Client: The target is acyl carrier protein: MENIEQRVKKIVAEQLGVNESEIKNESSFVDDLGADSLDTVELVMALEEEFECEIPDEEAEKITTVQQAIDYVNAHLKK

The starting antibody Fv, numbered sequentially along each chain, is: VH: QVQLQESGPGLVKPSETLSLTCTVSGFPLSYQFWHWVRQAPGKGLEWLGVISSRGRTRYNTPFTSRLTISVDTSKNQFSLKLSSVTAADTAVYYCARRLRSAFDHWGQGTLVTVSS VL: EIVLTQSPDFQSVTPKEKVTITCRASQSFSDPVHWYQQKPDQSPKLLIKHTSTLESGIPSRFSGSGSGTDFTLTINSLEAEDAATYYCQQSYGFSITFGQGTKLEIK

Structure prediction before any mutation:
């Protein structure tokens, strides 16, 4: 079973069109992975679907790195 | 090969609702983001909004009260409705796919004229 | 909201000349810019993605550069088929805007 980190990286790879092996936990979506600001909104939408969590627009704006996405998902998974 | 084709009435009366459909062929809607962009005659491009295959939308701020984008995955289509139209809404309407930050595929565009 | 202002609005150019089109943002951002070509009665066509990456099938005479507030599209040796309107595009602030367009005509 893939852990949350692996699942987030897979989604990031699909949404941004990058190879999973290029993704570091500290990678910035814009600066390191070639995303623009709307890509990050679309990425957040994909995370909400995968993990069945809600990410308000205010919080989504703060998620700019892979690690931040992982952290948010871990803190907000419904049990 | 991805192809997008707009369809719908080319003439709409003021105060009525403009309604267009984009048919996508050669690729399923899933895992992609589908956009509407318009261009008034002799003017530049204006982004209207985006929808995912699961129906999640984001609209350009001026259009939030009048614009509805919807998706029908069984027909591989997404649609636009713009209510309360005026002559200012006369434009060529494009559907487009945005992948990896850029609009890499565009429909041919359809002119919609708002006139009495 | 970011306004993209292109310069010039219009330029009449001679084949084989170098042409530079600028796109200036109303505020600085780290997001990339994309460039599109639109010929009369046609859909826009992607030329340059991510500020400087040439889209597949686009001639190497096209190039892009820039950061912050200032971005450029360059056509190194203009050809007659390059007569078109060019648009820059950005997505900072969670919405998409385009520059007003630059029309190139051949002398």
């Amino acid at each position: 079973m893939e852990n949350i980190e692996q699942r987030v990286k897979k989604i990031v790879a699909e949404q941004l069109g990058v190879n999973e092996s290029e993704i570091k936990n500290e990678s910035s979506f814009v600066d390191d992975l070639g995303a623009d600001s709307l890509d990050t909104v679309e990425l957040v939408m994909a995370l909400e679907e995968e993990f069945e969590c809600e990410i308000p627009d205010e919080e989504a704006e703060k998620i700019t790195t892979v690690q931040q996405a992982i952290d948010y998902v871990n803190a907000h998974l419904k049990k | 090969q991805v192809q997008l084709q707009e369809s719908g009435p080319g003439l709409v009366k003021p105060s009525e609702t403009l309604s267009l459909t984009c048919t996508v062929s050669g690729f399923p809607l899933s895992y992609q983001f589908w956009h509407w962009v318009r261009q008034a005659p002799g003017k530049g491009l204006e982004w209207l909004g985006v929808i995912s295959s699961r129906g999640r939308t984001r609209y350009n701020t001026p259009f939030t009260s009048r614009l509805t984008i919807s998706v029908d995955t069984s027909k591989n289509q997404f649609s636009l409705k713009l209510s309360s139209v005026t002559a200012a809404d006369t434009a060529v309407y494009y559907c487009a796919r945005r992948l990896r930050s850029a609009f890499d595929h565009w429909g041919q565009g359809t002119l919609v004229t708002v006139s009495s | 909201e970011i306004v993209l202002t292109q310069s010039p609005d219009f330029q009449s150019v001679t084949p084989k000349e170098k042409v530079t089109i600028t796109c200036r943002a109303s505020q600085s951002f780290s997001d990339p810019v994309h460039w599109y070509q639109q010929k009369p009665d046609q859909s826009p066509k992607l030329l340059i993605k991510h500020t400087s990456t040439l889209e597949s099938g686009i001639p190497s005479r096209f190039s892009g550069s820039g950061s912050g507030t200032d971005f450029t599209l360059t056509i190194n040796s203009l050809e007659a088929e390059d007569a078109a309107t060019y648009y820059c595009q950005q997505s900072y602030g969670f919405s998409i805007t385009f520059g007003q367009g630059t029309k190139l005509e051949i002398k």

Consultant: All the structures and binding effects we discuss are computed predictions, not measurements.

Client: The first trial is heavy R54K. What happens?

Consultant: Heavy R54, in CDR-H2, rests against target E49. Predicted binding is essentially unchanged. Lysine keeps that contact, probably because it is similarly long and positive. The start remains the working design.

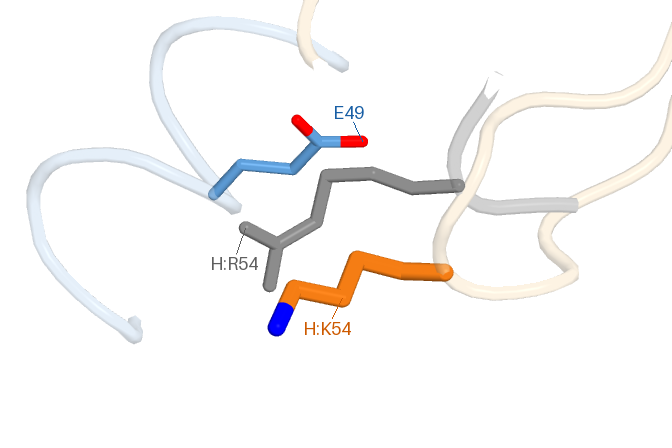
Heavy R54K beside target E49, with the old side chain gray, the new one orange and target residues blue. Dashes in these pictures mark polar contacts in a single prediction; the description keeps to bonds found in a majority of the models.

Client: And heavy R54Y with heavy R58S?

Consultant: Heavy R54 touches target E49, while heavy R58, also in CDR-H2, grazes target V41 and D57. The predicted effect is neutral, so neither is kept. Tyrosine lies against target M45, E48 and E49, hydrogen-bonding to E48 and the M45 backbone; serine only brushes M45. A gain and a loss may cancel.

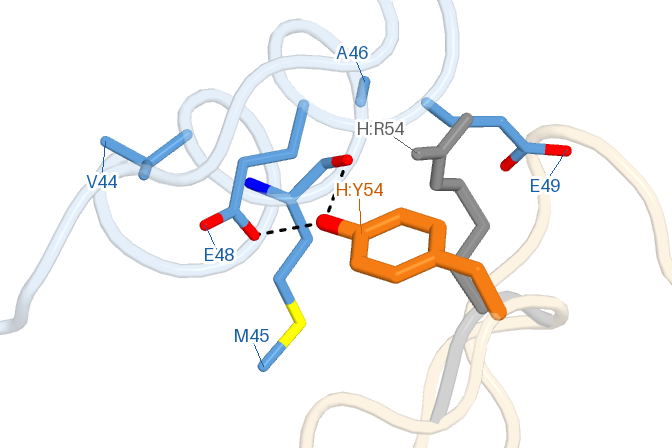
Heavy R54Y near target M45, E48 and E49, with the old binder superimposed on the new pose.

Client: What about heavy S52N with heavy R98V?

Consultant: Heavy S52, in CDR-H2, scarcely reaches target E49. Heavy R98, in CDR-H3, forms salt bridges with target D36, D39 and E42 and touches L38. Predicted binding is improved, and both mutations enter the working design.

Asparagine contacts target M45 and hydrogen-bonds to its backbone, while valine just brushes target L38 and E42. Heavy Y31 gains contact with target I11, and heavy S101 with target L38. Hydrogen bonds from heavy S101 to target D39 and light S91 to target D36 disappear. Better packing may outweigh the lost salt bridges, but neither mutation can be credited alone.

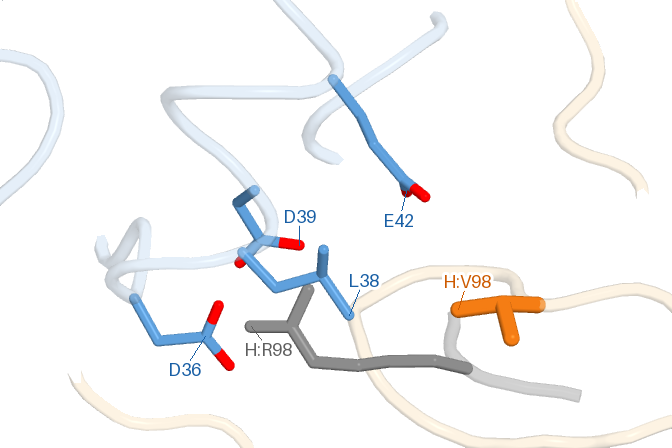
Heavy R98V with target D36, L38, D39 and E42.

Client: How does light D31G fare?

Consultant: Light D31, in CDR-L1, hydrogen-bonds to the side chain and backbone of target S37 and touches the like-charged D36. The modelled interaction gets much weaker, and no reliable pose emerges. Those hydrogen bonds probably matter more than the repulsion.

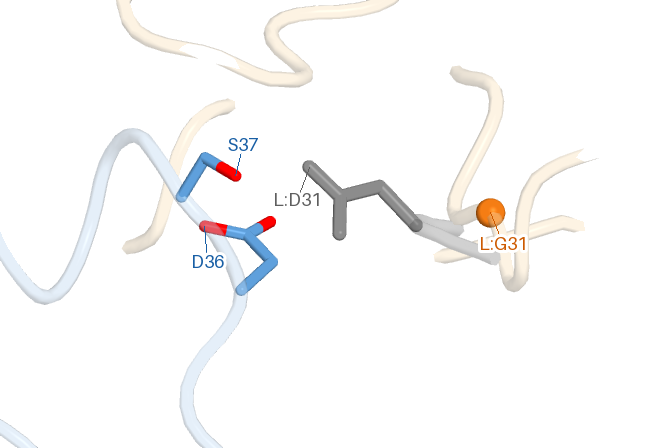
Light D31G with target D36 and S37.

Client: What does heavy S101Y do?

Consultant: Heavy S101, in CDR-H3, hydrogen-bonds to target D36 and sits against L38. The mutation is predicted to weaken binding greatly. The binder's placement becomes uncertain, perhaps because the ring has no room.

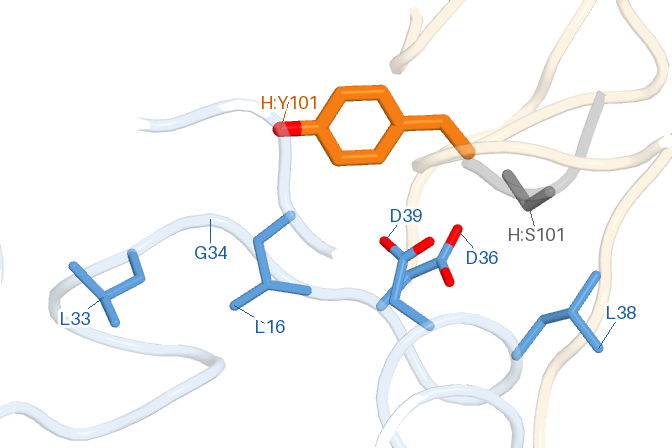
Heavy S101Y with target residues including D36, L38 and D39.

Client: And heavy F33L?

Consultant: Heavy F33, in CDR-H1, lies across target Q15, E42, M45 and A46, all in helices. Predicted binding is reduced. Leucine retains only E42, suggesting that this surface needs a broad ring to cover it.

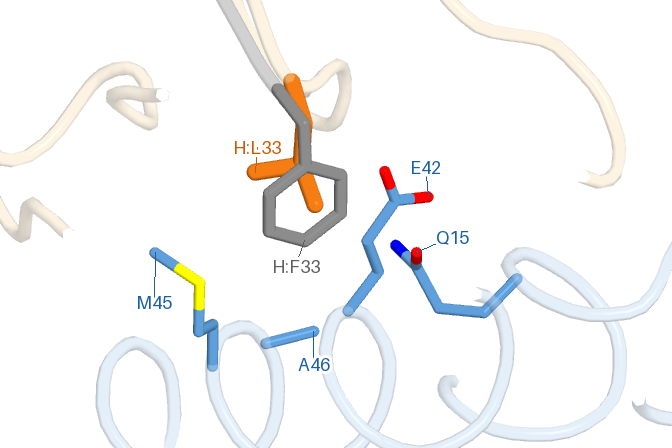
Heavy F33L with target Q15, E42, M45 and A46.

Client: What comes of heavy S53K with light S91W?

Consultant: Heavy S53, in CDR-H2, hydrogen-bonds to target E49, and light S91, in CDR-L3, touches target L38. The predicted effect is strongly negative, leaving no dependable pose. Either larger side chain could crowd the interface, but their effects cannot be separated.

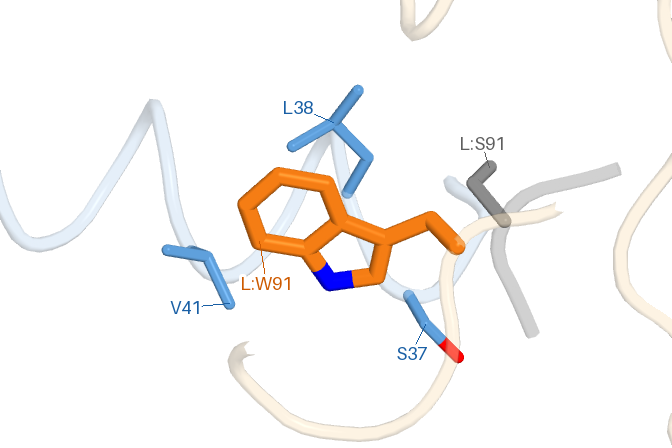
Light S91W with target S37, L38 and V41.

Client: How about heavy S101V?

Consultant: This replaces the serine that bonds to target D36 and touches L38. Predicted binding is sharply reduced, and the complex cannot be placed with confidence. Valine is much smaller than tyrosine, so the position seems to need serine's small size and hydroxyl together.

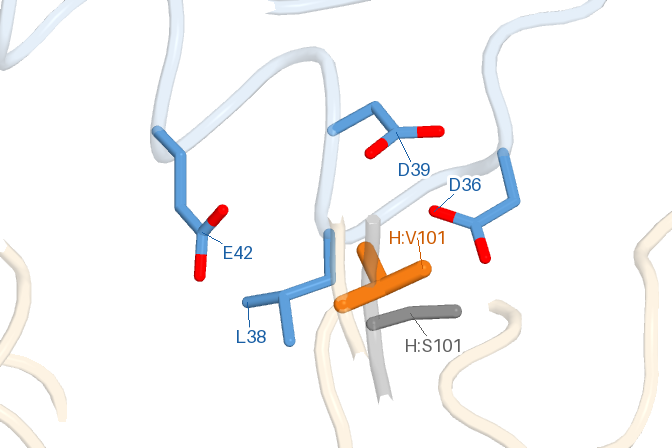
Heavy S101V with target D36, L38, D39 and E42.

Client: What happens with heavy R54I?

Consultant: In the working design, heavy R54 hydrogen-bonds to the backbones of target E48 and C53, touches E49 and E52, and lies near the positive K78. The modelled interaction gets much stronger, and the mutation is kept.

Isoleucine rests on target E49, heavy V50 gains contact with target M45, and heavy R56 gains a salt bridge to target E54. A compact, uncharged residue may relieve repulsion and let the loop settle. Lysine keeps the charge, while the bulkier tyrosine comes with a second mutation, and both of those trials use the starting design.

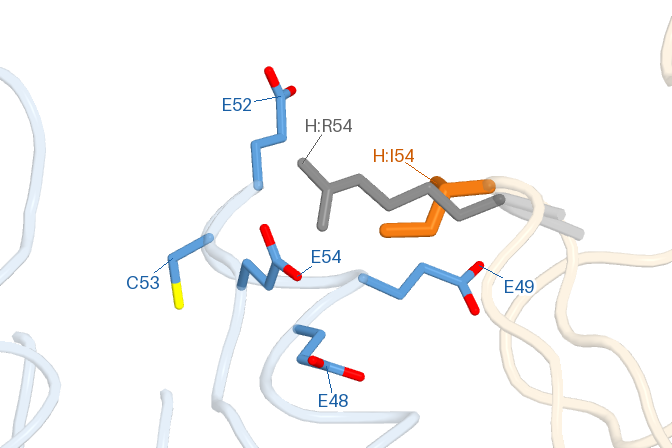
Heavy R54I with target E48, E49, E52, C53 and E54.

Client: And light D31G on this working design?

Consultant: Light D31 still hydrogen-bonds to target S37 beside D36. The mutation is again predicted to impair binding severely. Glycine makes no lasting contact, which supports an anchoring role for the aspartate.

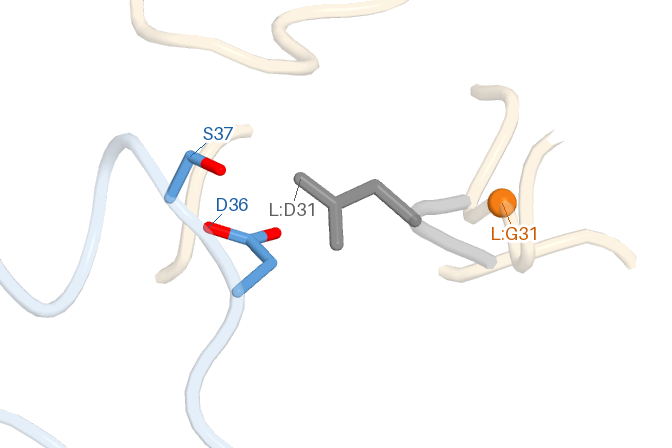
Light D31G beside target D36 and S37.

Client: What about heavy R100Y with light D31K?

Consultant: Heavy R100, in CDR-H3, forms a salt bridge with target D39, touches L16 and hydrogen-bonds to the L16 and G34 backbones. Light D31 holds target S37. Predicted binding is greatly reduced.

Tyrosine keeps only target L16, and lysine hardly reaches target D36 or S37. Heavy H35 loses its hydrogen bond to target E42, and light F94 its contact with target L38. A positive charge near D36 apparently cannot make up for the lost polar contacts, though either mutation could be responsible.

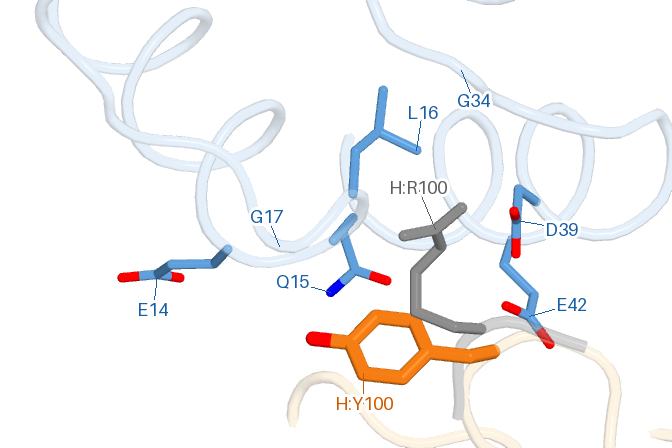
Heavy R100Y with target residues including L16, G34 and D39.

Client: How does heavy L99F do?

Consultant: Heavy L99, in CDR-H3, has no consistent contact with the target. Predicted binding is about unchanged, so leucine stays. The ring reaches target Q15, but contacts from heavy V50 to target M45 and heavy R56 to target E48 drop away, possibly offsetting it.

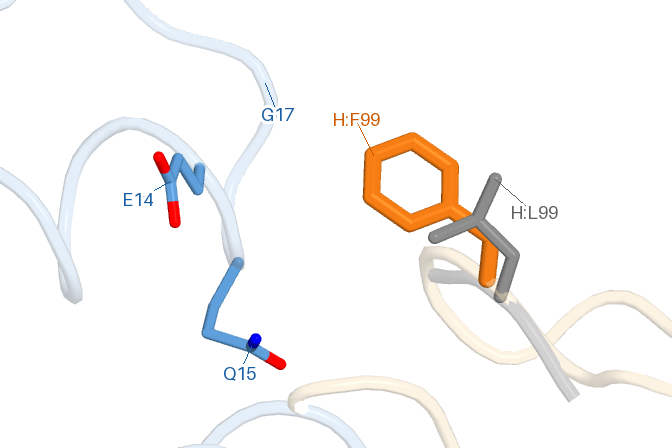
Heavy L99F with target E14, Q15 and G17.

Client: And light F94H?

Consultant: Light F94, in CDR-L3, covers target L38 and V41. The modelled interaction gets weaker. Histidine touches target S37 and V41 instead. Heavy R58 gains target V41, while heavy V50 loses target M45 and heavy R56 its packing against target E54. A polar ring probably suits this hydrophobic patch less well.

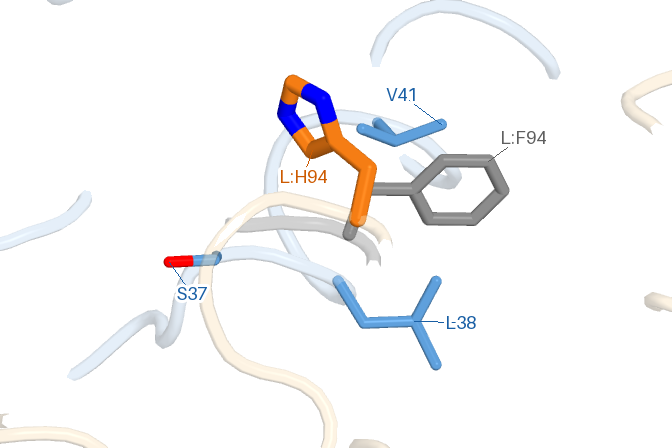
Light F94H with target S37, L38 and V41.

Client: What does heavy F33W give?

Consultant: Heavy F33 spans target Q15, E42, M45 and A46. The predicted effect is strongly negative. Tryptophan hydrogen-bonds to Q15 and E42 and keeps most of the packing, but heavy H35 loses its bond to target E42, and heavy V50 its contact with target M45. The larger ring may displace its neighbours.

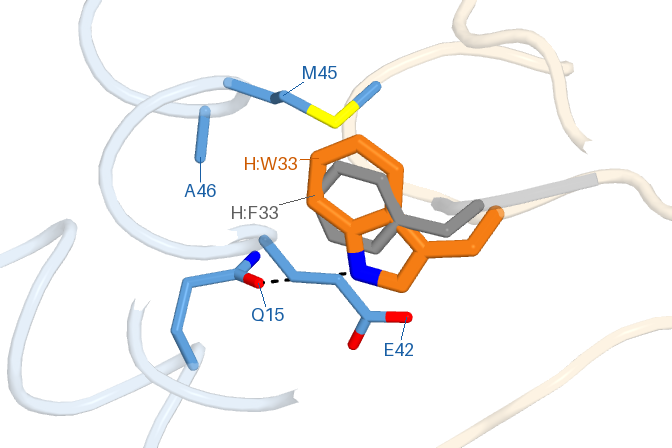
Heavy F33W with target Q15, E42, M45 and A46.

Client: How about heavy R56M?

Consultant: Heavy R56, in CDR-H2, forms salt bridges with target E48 and E54. Predicted binding is roughly unchanged, and arginine stays. Methionine lies against both glutamates, suggesting that the charge adds little here beyond packing.

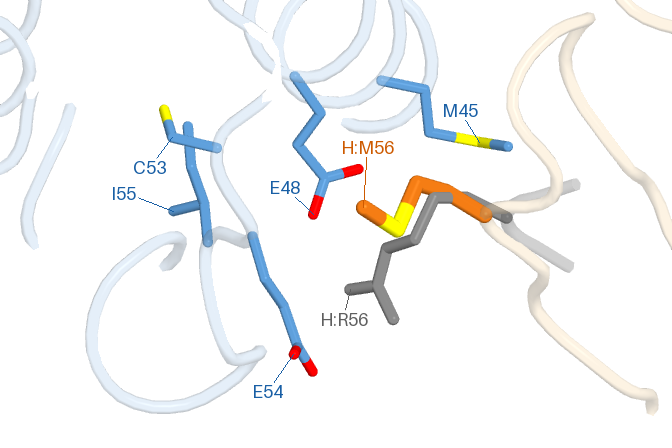
Heavy R56M with target residues including M45, E48 and E54.

Client: And heavy F33Y?

Consultant: The phenylalanine again starts against target Q15, E42, M45 and A46. This mutation is predicted to weaken binding. Tyrosine hydrogen-bonds to Q15 and the E42 backbone but loses A46. Accommodating the hydroxyl may cost more than its bonds return.

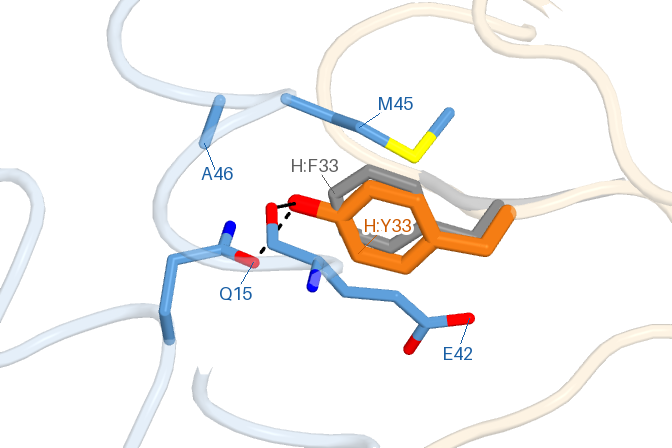
Heavy F33Y with target Q15, E42, M45 and A46.

Client: What happens with heavy R58Y?

Consultant: Heavy R58 now touches target M45 and forms a salt bridge with D57. Predicted binding is improved, and the mutation joins the working design. Tyrosine lies against target V41, M45 and D57 and hydrogen-bonds to D57. Heavy R56 trades target E54 for M45 and a salt bridge with D57, while heavy V50 loses target M45. The ring plausibly covers the hydrophobic surface better while still offering a polar partner.

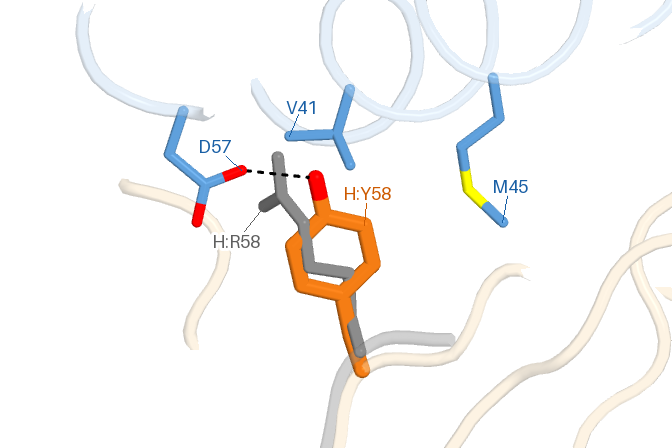
Heavy R58Y with target V41, M45 and D57.

Client: And heavy V98L?

Consultant: Heavy V98 only skims target L38 and E42. The predicted effect is negative. Leucine settles against L38, but hydrogen bonds from heavy H35 to target E42 and heavy R56 to the target I55 backbone are lost. The extra bulk may shift the interface.

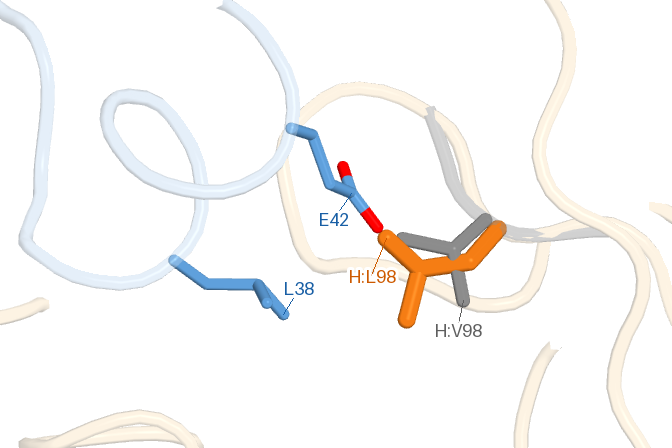
Heavy V98L with target L38 and E42.

Client: Which design is best overall?

Consultant: The one carrying heavy S52N, R54I, R58Y and R98V. Its predicted binding is greatly improved over the start, and its interface is modelled with confidence: VH: QVQLQESGPGLVKPSETLSLTCTVSGFPLSYQFWHWVRQAPGKGLEWLGVINSIGRTYYNTPFTSRLTISVDTSKNQFSLKLSSVTAADTAVYYCARVLRSAFDHWGQGTLVTVSS VL: EIVLTQSPDFQSVTPKEKVTITCRASQSFSDPVHWYQQKPDQSPKLLIKHTSTLESGIPSRFSGSGSGTDFTLTINSLEAEDAATYYCQQSYGFSITFGQGTKLEIK

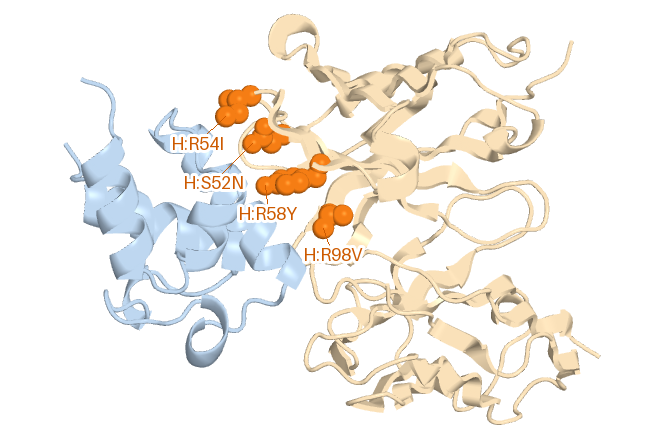
The final complex, with the target pale blue, the binder pale orange and side chains that differ from the start as orange spheres.

Client: So what does this target want from a binder?

Consultant: The predictions favor hydrophobic cover over target L38, V41 and M45, supplied by heavy F33 and Y58 and light F94 and I96. Around that, they favor precise polar contacts: heavy R100 to target D39, heavy S101 to target D36, heavy H35 to target E42, heavy N52 to the target M45 backbone, and light D31 to target S37. Heavy Y31 and S53 hold target E49.

Although the target is acidic, the predictions do not reward positive charge everywhere. They favor isoleucine at heavy 54, tyrosine at heavy 58 and a compact valine at heavy 98, and accept methionine at heavy 56. They argue against replacing either interface phenylalanine, enlarging heavy S101, removing light D31, or adding hydrogen bonds at the expense of existing fit.